The chemical problem at this site is to grip a mostly helical surface where small alanine and threonine side chains and exposed backbone groups sit among polar and charged residues. The target is an antibiotic biosynthesis monooxygenase from Sphingomonadales, and the binder is a nanobody, numbered sequentially along its chain. All structures and effects on binding are a prediction model's estimates, and none has been measured.

Target sequence: MSGAVFIYRWRVAAEHEAAFLDRWREATRDLGTRGGLGSLIGKNAEGDLVAIALWPDAQSREAAFATGGKAEPWPPSERLVTEQLDPLCDMWNLEAWKDLHR

Starting binder: QVQLQESGGGVVGPGGSLRLACAFSGRISAINYIAWFRQTPGEERDFVAAIVLADDDPSYGDFVEGRFTITRDNAKNTVNLQMNFLKPEDTADYYCAANVIGSNGRGRLYWGQGTQVTVSS

At the start, the binder's Tyr33 in CDR1, Val52 and Ser59 in CDR2, and framework residues Phe37, Glu44, Arg45 and Phe47 line the target helix running from Gln59 to Thr67. In CDR3, Leu109 meets the target's Ser60, while Asn99 and Gly107 hydrogen-bond to the backbone around the target's Thr33. Edited residues always belong to the binder, and each trial is made from the best design so far.

The first trial changes Asn32 to Gln in CDR1, where the asparagine only grazes the target's Thr33 and Arg34. In the prediction, this renders the binder no more or less sticky. The longer amide rests against Arg34, and the binder's Arg106 gains a hydrogen bond to the target's Gly36 backbone, but these additions apparently count for little. Asn32 stays.

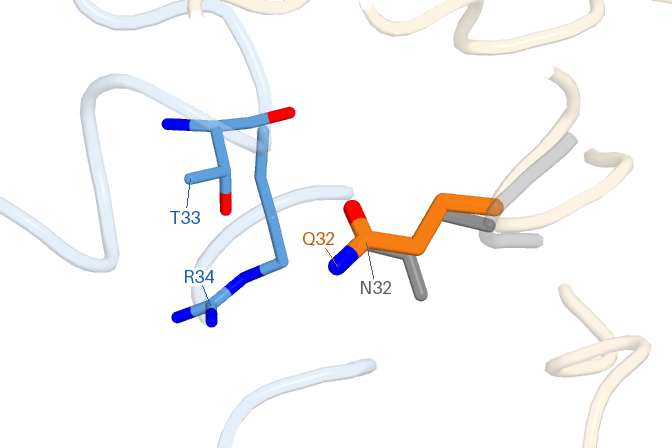
Asn32 to Gln beside the target's Thr33 and Arg34, with the old side chain in gray, the new one in orange and target residues in blue. In every panel, a dashed line is a polar contact in that particular model; the text counts only contacts that most of the models share.

Trial 2 changes Leu109 to Gln, replacing a CDR3 side chain that lies against the target's Ser60. Per the model, binding moves downward relative to the best design so far. The variant has no reliable placement on the target. Glutamine is similar in size but polar, which suggests that leucine's hydrocarbon surface matters here, and Leu109 is retained.

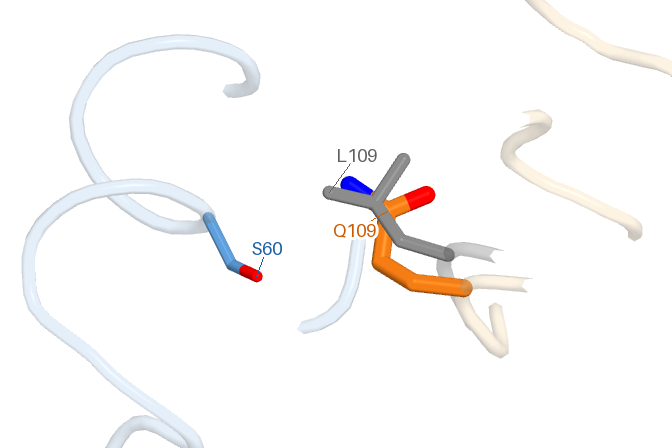
Leu109 to Gln, with the target's Ser60.

Trial 3 changes Ile101 to Thr, at a CDR3 position that just brushes the target's Thr33. Predicted binding strength seems level with the best design so far. Threonine makes the same faint contact, so the position probably contributes little. Elsewhere, the binder's Asn99 bonds to the target's Arg34 backbone and its Trp111 meets the target's Gln59, without evident benefit. The edit is not kept.

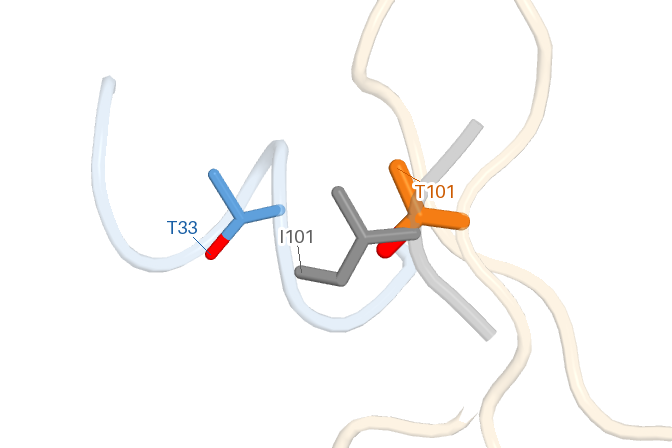
Ile101 to Thr, with the target's Thr33.

Trial 4 combines Val52 to Tyr with Arg106 to Tyr. The valine sits against the target's Thr67, and the arginine skims the target's Gly32, Thr33, Gly36 and Leu37. The pair is predicted to make the binder far less sticky. No dependable pose emerges, and both edits are dropped. A large ring may crowd either position, but their effects cannot be separated.

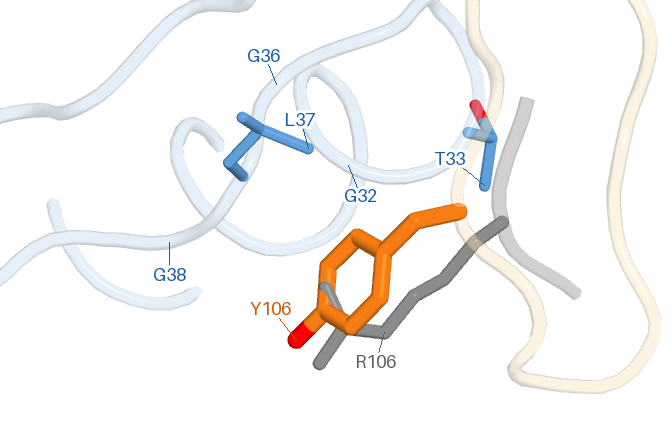
Arg106 to Tyr, with the target's Gly32, Thr33, Gly36, Leu37 and Gly38.

Trial 5 pairs Tyr33 to Phe with Gly107 to Arg. The tyrosine contacts the target's Arg34, Ala63 and Thr67, while the glycine makes backbone hydrogen bonds with the target's Gly32 and Thr33. Modelled binding moves upward, and this variant becomes the best design so far.

Phe33 keeps the ring's contacts and adds the target's Ala64, while Arg107 bonds to the target's Gly36 backbone and lies along Leu37. The binder's Asn99, Arg108 and Trp111 gain contacts with the target's Arg34, Pro56 and Gln59, respectively, although its Arg45 loses a backbone bond to Gln59. Removing the hydroxyl may suit the alanine-lined patch, and arginine offers more reach than glycine, but neither edit can take the credit alone.

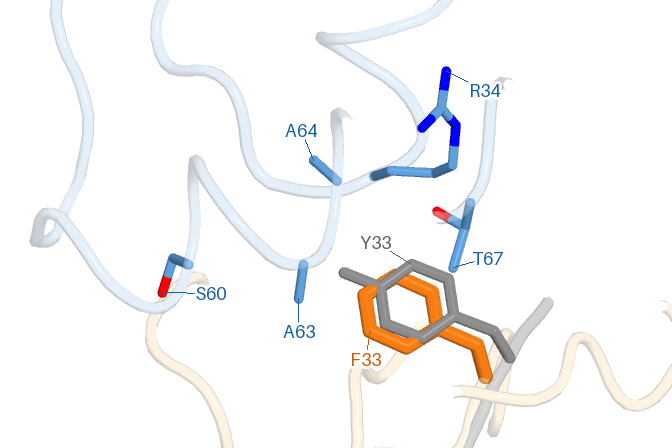
Tyr33 to Phe, with the target's Arg34, Ser60, Ala63, Ala64 and Thr67.

Trial 6 changes Phe33 to Ser, removing the ring that spans the target's Arg34, Ala63, Ala64 and Thr67. Computed binding strength seems far lower than for the best design so far. The model cannot place the variant with confidence. A small polar side chain probably leaves a gap between the two target helices that the ring bridges, so Phe33 remains.

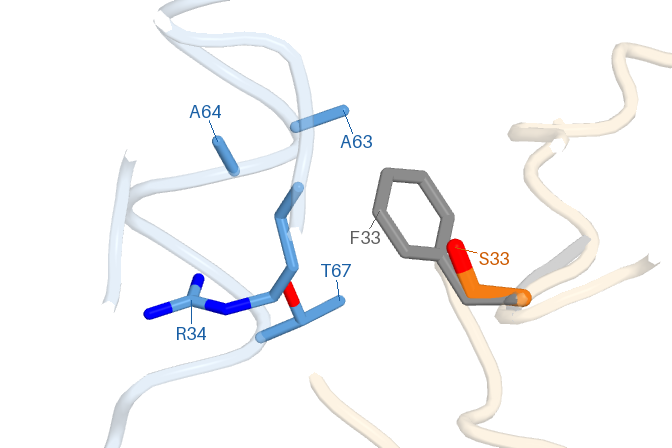
Phe33 to Ser, laid onto the earlier design's pose, with the target's Arg34, Ala63, Ala64 and Thr67.

Trial 7 makes Asn32 to Thr and Phe33 to Leu together. The asparagine lightly touches the target's Thr33 and Arg34, and the phenylalanine covers Arg34 and the patch from Ala63 to Thr67. These edits render the binder far less sticky in the prediction. Its pose is uncertain, and neither is kept. Leucine may be a poor substitute for a broad, flat ring, though the loss of the neighbouring amide could also be responsible.

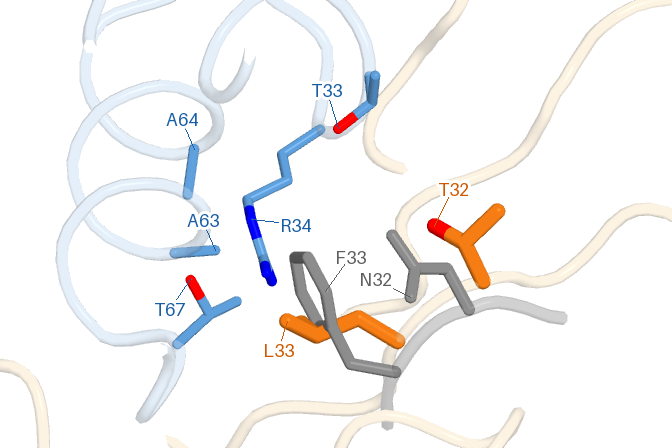
Phe33 to Leu and Asn32 to Thr, with the target's Thr33, Arg34, Ala63, Ala64 and Thr67.

Trial 8 changes Asn32 to Ala, testing that light contact with the target's Thr33 and Arg34 alone. According to the model, binding moves downward. Alanine makes no lasting contact. The binder's Arg107 gains contacts with Thr33 and Arg34, but its Phe33 and Asn99 no longer rest on Arg34, and its Glu44 loses a hydrogen bond to the target's Gln59. Since glutamine is tolerated, an amide here may help organize the residues around Arg34. Asn32 is kept.

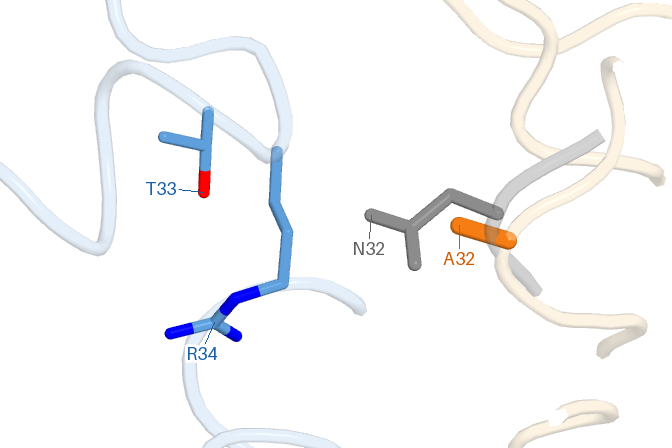
Asn32 to Ala, with the target's Thr33 and Arg34.

Trial 9 combines Asp55 to Ala with Leu109 to Val. The CDR2 aspartate has no persistent target contact, whereas the leucine now lies against the target's Gln59 and Ser60. Predicted binding strength is far lower than for the best design so far. No clear pose is found, and both edits are discarded. Valine may be too short to reach the helix, although an indirect effect of losing Asp55 cannot be excluded.

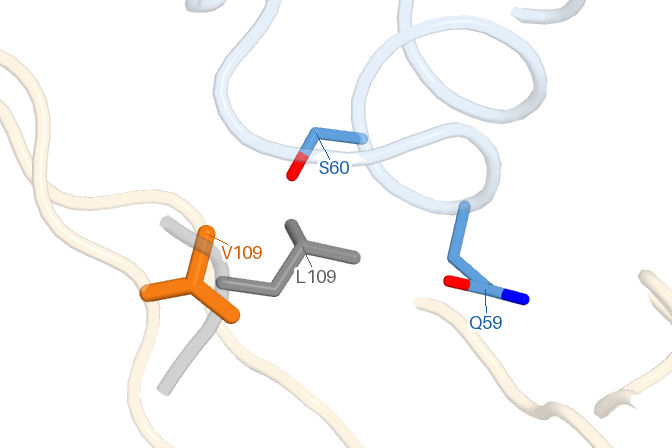
Leu109 to Val, laid onto the earlier design's pose, with the target's Gln59 and Ser60.

Trial 10 pairs Ser59 to Gly with Arg107 to Tyr. The serine touches the target's Ala66 and bonds to its backbone, while the arginine engages the target's Gly36 and Leu37. The model expects the pair to leave the binder less sticky. Gly59 hardly reaches Ala66, and Tyr107 lies on the target's Thr33 and Arg34 instead. The binder's Glu44 and Arg108 also lose contacts with the target's Gln59 and Pro56, respectively. Each edit removes a hydrogen bond, so either could explain the decline, and neither is carried forward.

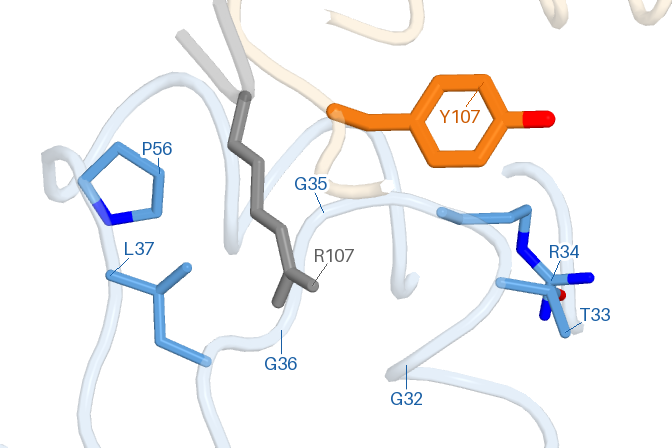
Arg107 to Tyr, with the target's stretch from Gly32 to Leu37 and its Pro56.

Trial 11 makes Asn99 to Gln together with Arg107 to Tyr. The asparagine rests on the target's Arg34 and bonds to its backbone, and the arginine again starts at Gly36 and Leu37. Per the model, binding moves downward. Gln99 keeps only the hydrogen bond, while Tyr107 bonds to the target's Thr33 backbone and covers Thr33 through Gly35. The binder's Phe33, Phe37 and Glu44 each lose a contact. Both Tyr107 variants fare worse, suggesting that a rigid ring fits less well than arginine, but neither isolates it. Both edits are dropped.

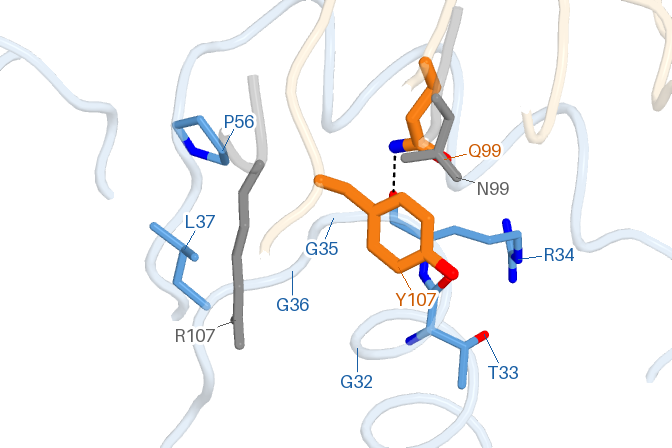
Arg107 to Tyr and Asn99 to Gln, with the target's stretch from Gly32 to Leu37 and its Pro56.

Trial 12 combines Phe33 to Tyr with Asp57 to Ala. The ring contacts the target's Arg34, Ala63, Ala64 and Thr67, while this CDR2 aspartate has no steady partner on the target. Computed binding strength seems lower than for the best design so far. Tyr33 gains a bond to the Arg34 backbone but loses Ala64, and Ala57 stays out of contact. The binder's Arg107 shifts from the target's Gly36 and Leu37 to Thr33. This fits a preference for phenylalanine, with the caveat that a charge is also removed. Neither edit is kept.

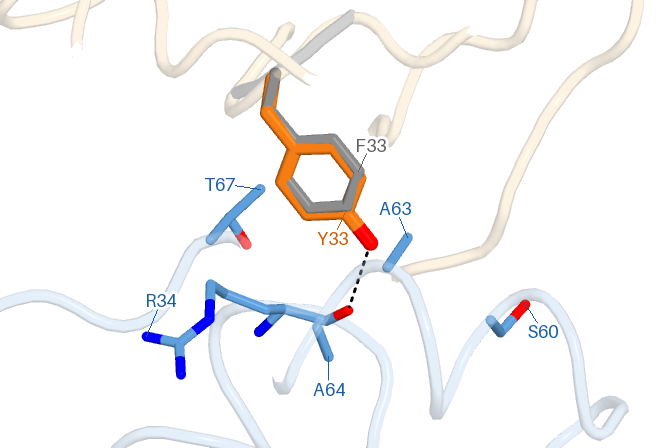
Phe33 to Tyr, with the target's Arg34, Ser60, Ala63, Ala64 and Thr67.

Trial 13 changes Asn32 to Glu, at the position grazing the target's Thr33 and Arg34. This is predicted to render the binder far less sticky. The variant has no trustworthy pose, despite the apparent chance of a salt bridge to Arg34. The similarly sized glutamine is tolerated in the starting design, so the likely problem is the negative charge, perhaps because it sits close to backbone carbonyls. Asn32 remains.

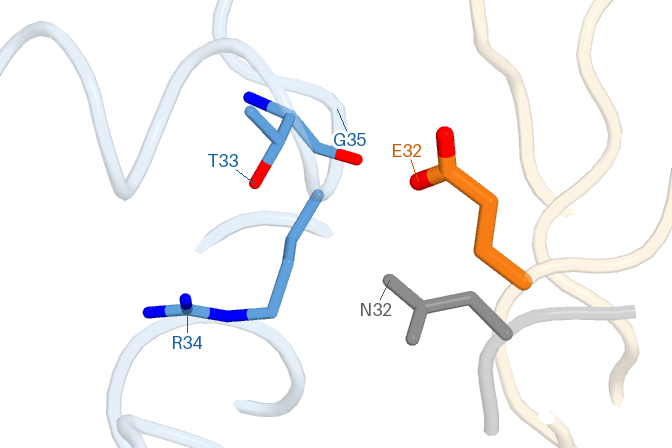
Asn32 to Glu, with the target's Thr33, Arg34 and Gly35.

Trial 14 pairs Asn99 to Asp with Arg108 to Ile. The asparagine holds the target's Arg34. The arginine bonds to the target's Ser2, lies on Pro56 and forms a salt bridge with the target's Asp57. Modelled binding moves sharply downward. The complex cannot be placed reliably, and both edits are discarded. Aspartate lacks the amide that can donate a hydrogen bond, and isoleucine cannot form a salt bridge, so either loss could be responsible.

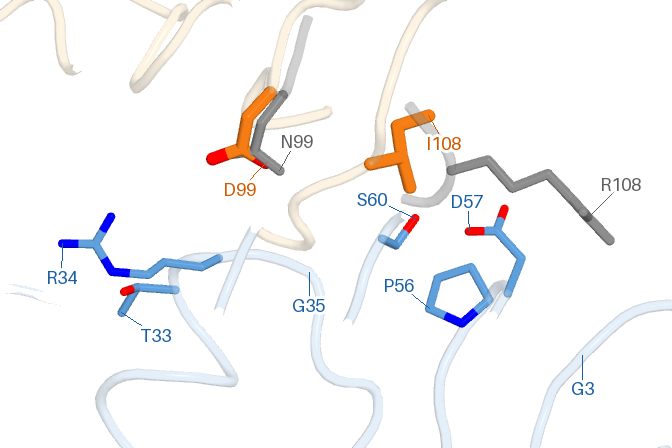
Arg108 to Ile and Asn99 to Asp, with target residues including Thr33, Arg34, Pro56 and Asp57.

Trial 15 changes Leu109 to Ser, shortening the side chain that meets the target's Gln59 and Ser60. Predicted binding strength seems far lower than for the best design so far. Again there is no settled pose. Taken with the glutamine and valine variants, this suggests that the position needs both reach and nonpolar character, even against polar target residues. Leu109 stays.

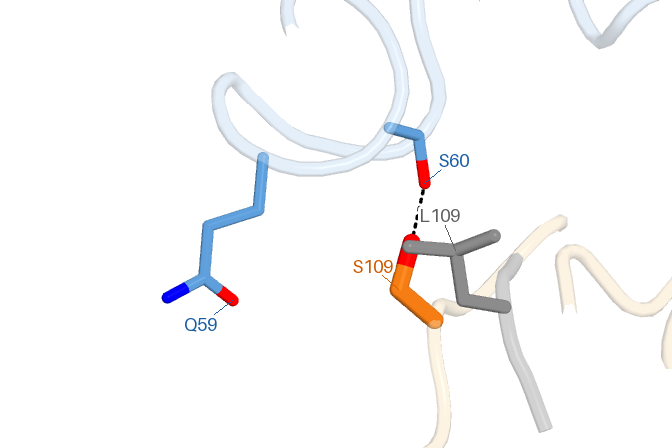
Leu109 to Ser, with the target's Gln59 and Ser60.

Trial 16 changes Arg106 to Val, at a CDR3 position that now makes no sustained target contact. In the model, the edit renders the binder far stickier, and this variant becomes the best design so far.

Val106 nestles against the target's Leu37 and Pro56. The binder's Arg107 leaves Gly36 and Leu37 to bond with the target's Thr33 backbone and lie on Arg34. Its Leu109 adds a backbone hydrogen bond to the target's Ser60, while its Asn99 gives up packing on Arg34. The likely explanation is that a compact hydrophobic group fits a nonpolar patch that the long, charged arginine leaves unused.

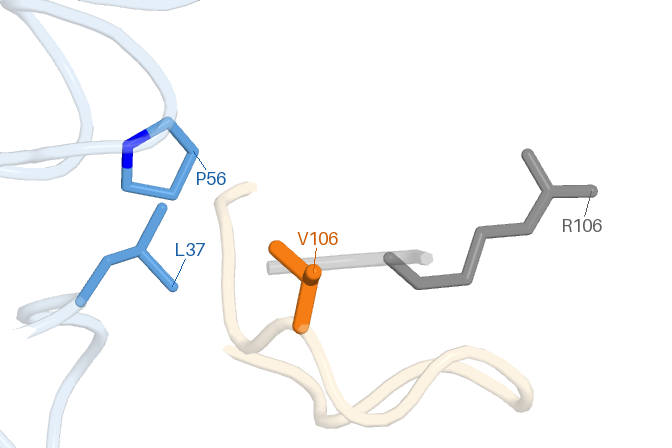
Arg106 to Val, with the old binder laid onto the new pose, beside the target's Leu37 and Pro56.

Trial 17 combines Phe33 to Leu with Val106 to Trp. The phenylalanine spans the target's Arg34, Ala63, Ala64 and Thr67, and the valine touches Leu37 and Pro56. Per the model, binding moves steeply downward. Leu33 only skims Ala63 and Thr67, and Trp106 keeps Leu37 but misses Pro56. The binder's Arg108 also loses its salt bridge to the target's Asp57. One side chain may be too small and the other too large, though their shares are unknown. Neither is kept.

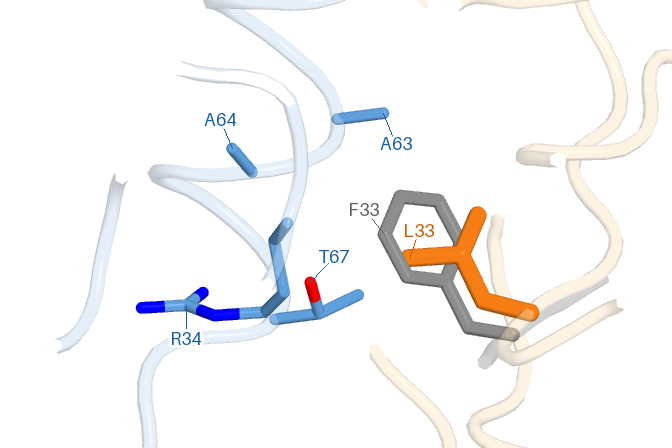
Phe33 to Leu, with the target's Arg34, Ala63, Ala64 and Thr67.

Trial 18 pairs Ser59 to Tyr with Leu109 to Val. The serine bonds to the target's Ala66 backbone, and the leucine engages the target's Gln59 and Ser60. Computed binding strength seems far lower than for the best design so far. The variant lacks a credible pose and is set aside. Tyrosine may crowd Ala66 and valine may fall short of the helix, but neither is tested alone.

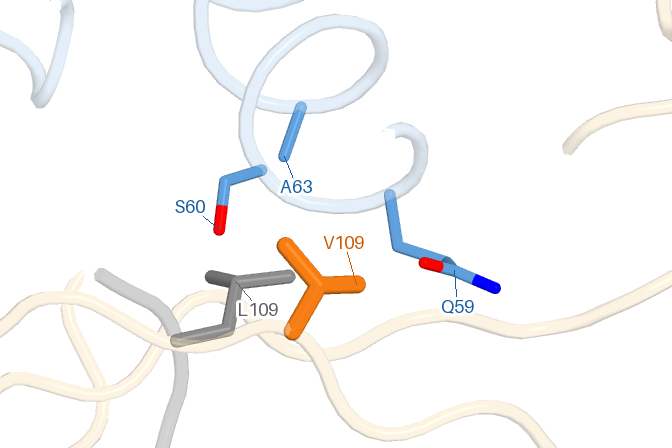
Leu109 to Val, with the target's Gln59, Ser60 and Ala63.

Trial 19 makes Phe33 to Trp and Asp57 to Asn. The phenylalanine bridges the target's Arg34 and the patch around Ala63, and the binder's aspartate now forms a salt bridge with the target's Lys70. The pair is expected to make the binder far less sticky. Its placement is unresolved, and both edits are dropped. The larger ring may overfill the space, or neutralizing the aspartate may remove a useful attraction.

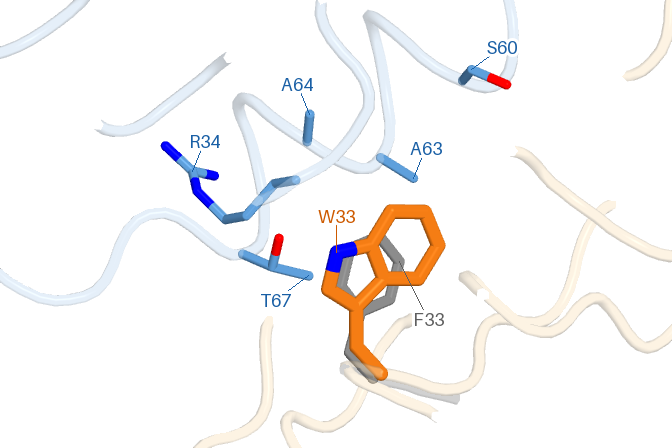
Phe33 to Trp, with the target's Arg34, Ser60, Ala63, Ala64 and Thr67.

The best design overall comes from trial 16 and carries Tyr33 to Phe, Arg106 to Val and Gly107 to Arg. It is predicted to bind far better than the start, with a confidently modelled interface.

Final binder: QVQLQESGGGVVGPGGSLRLACAFSGRISAINFIAWFRQTPGEERDFVAAIVLADDDPSYGDFVEGRFTITRDNAKNTVNLQMNFLKPEDTADYYCAANVIGSNGVRRLYWGQGTQVTVSS

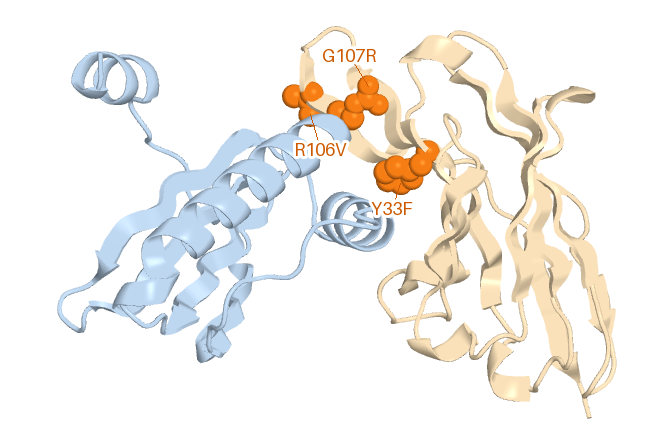
The whole final complex, with the target in pale blue, the binder in pale orange and the side chains that differ from the start as orange spheres.

For this target, the predictions favor nonpolar side chains of well-matched size: phenylalanine at binder position 33 between the target's Arg34 and Ala63, valine at 106 against Leu37 and Pro56, and leucine at 109 against Gln59 and Ser60. The binder's Phe37, Phe47, Val52 and Trp111 complete the cover of the helix from Gln59 to Thr67. At position 32, they favor a neutral amide beside the target's Thr33 and Arg34.

With less certainty, because these positions change only in pairs, the predictions favor Ser59, Asn99 and Arg107 on the binder as hydrogen-bond partners for the target backbone. The same holds for the salt bridges from the binder's Arg108 to the target's Asp57 and from the binder's Asp57 to the target's Lys70. They disfavor serine at 33, polar side chains at 109, and alanine or a negative charge at 32. On paired evidence, they also disfavor leucine or tryptophan at 33, valine at 109, and bulky rings at 52, 59, 106 and 107.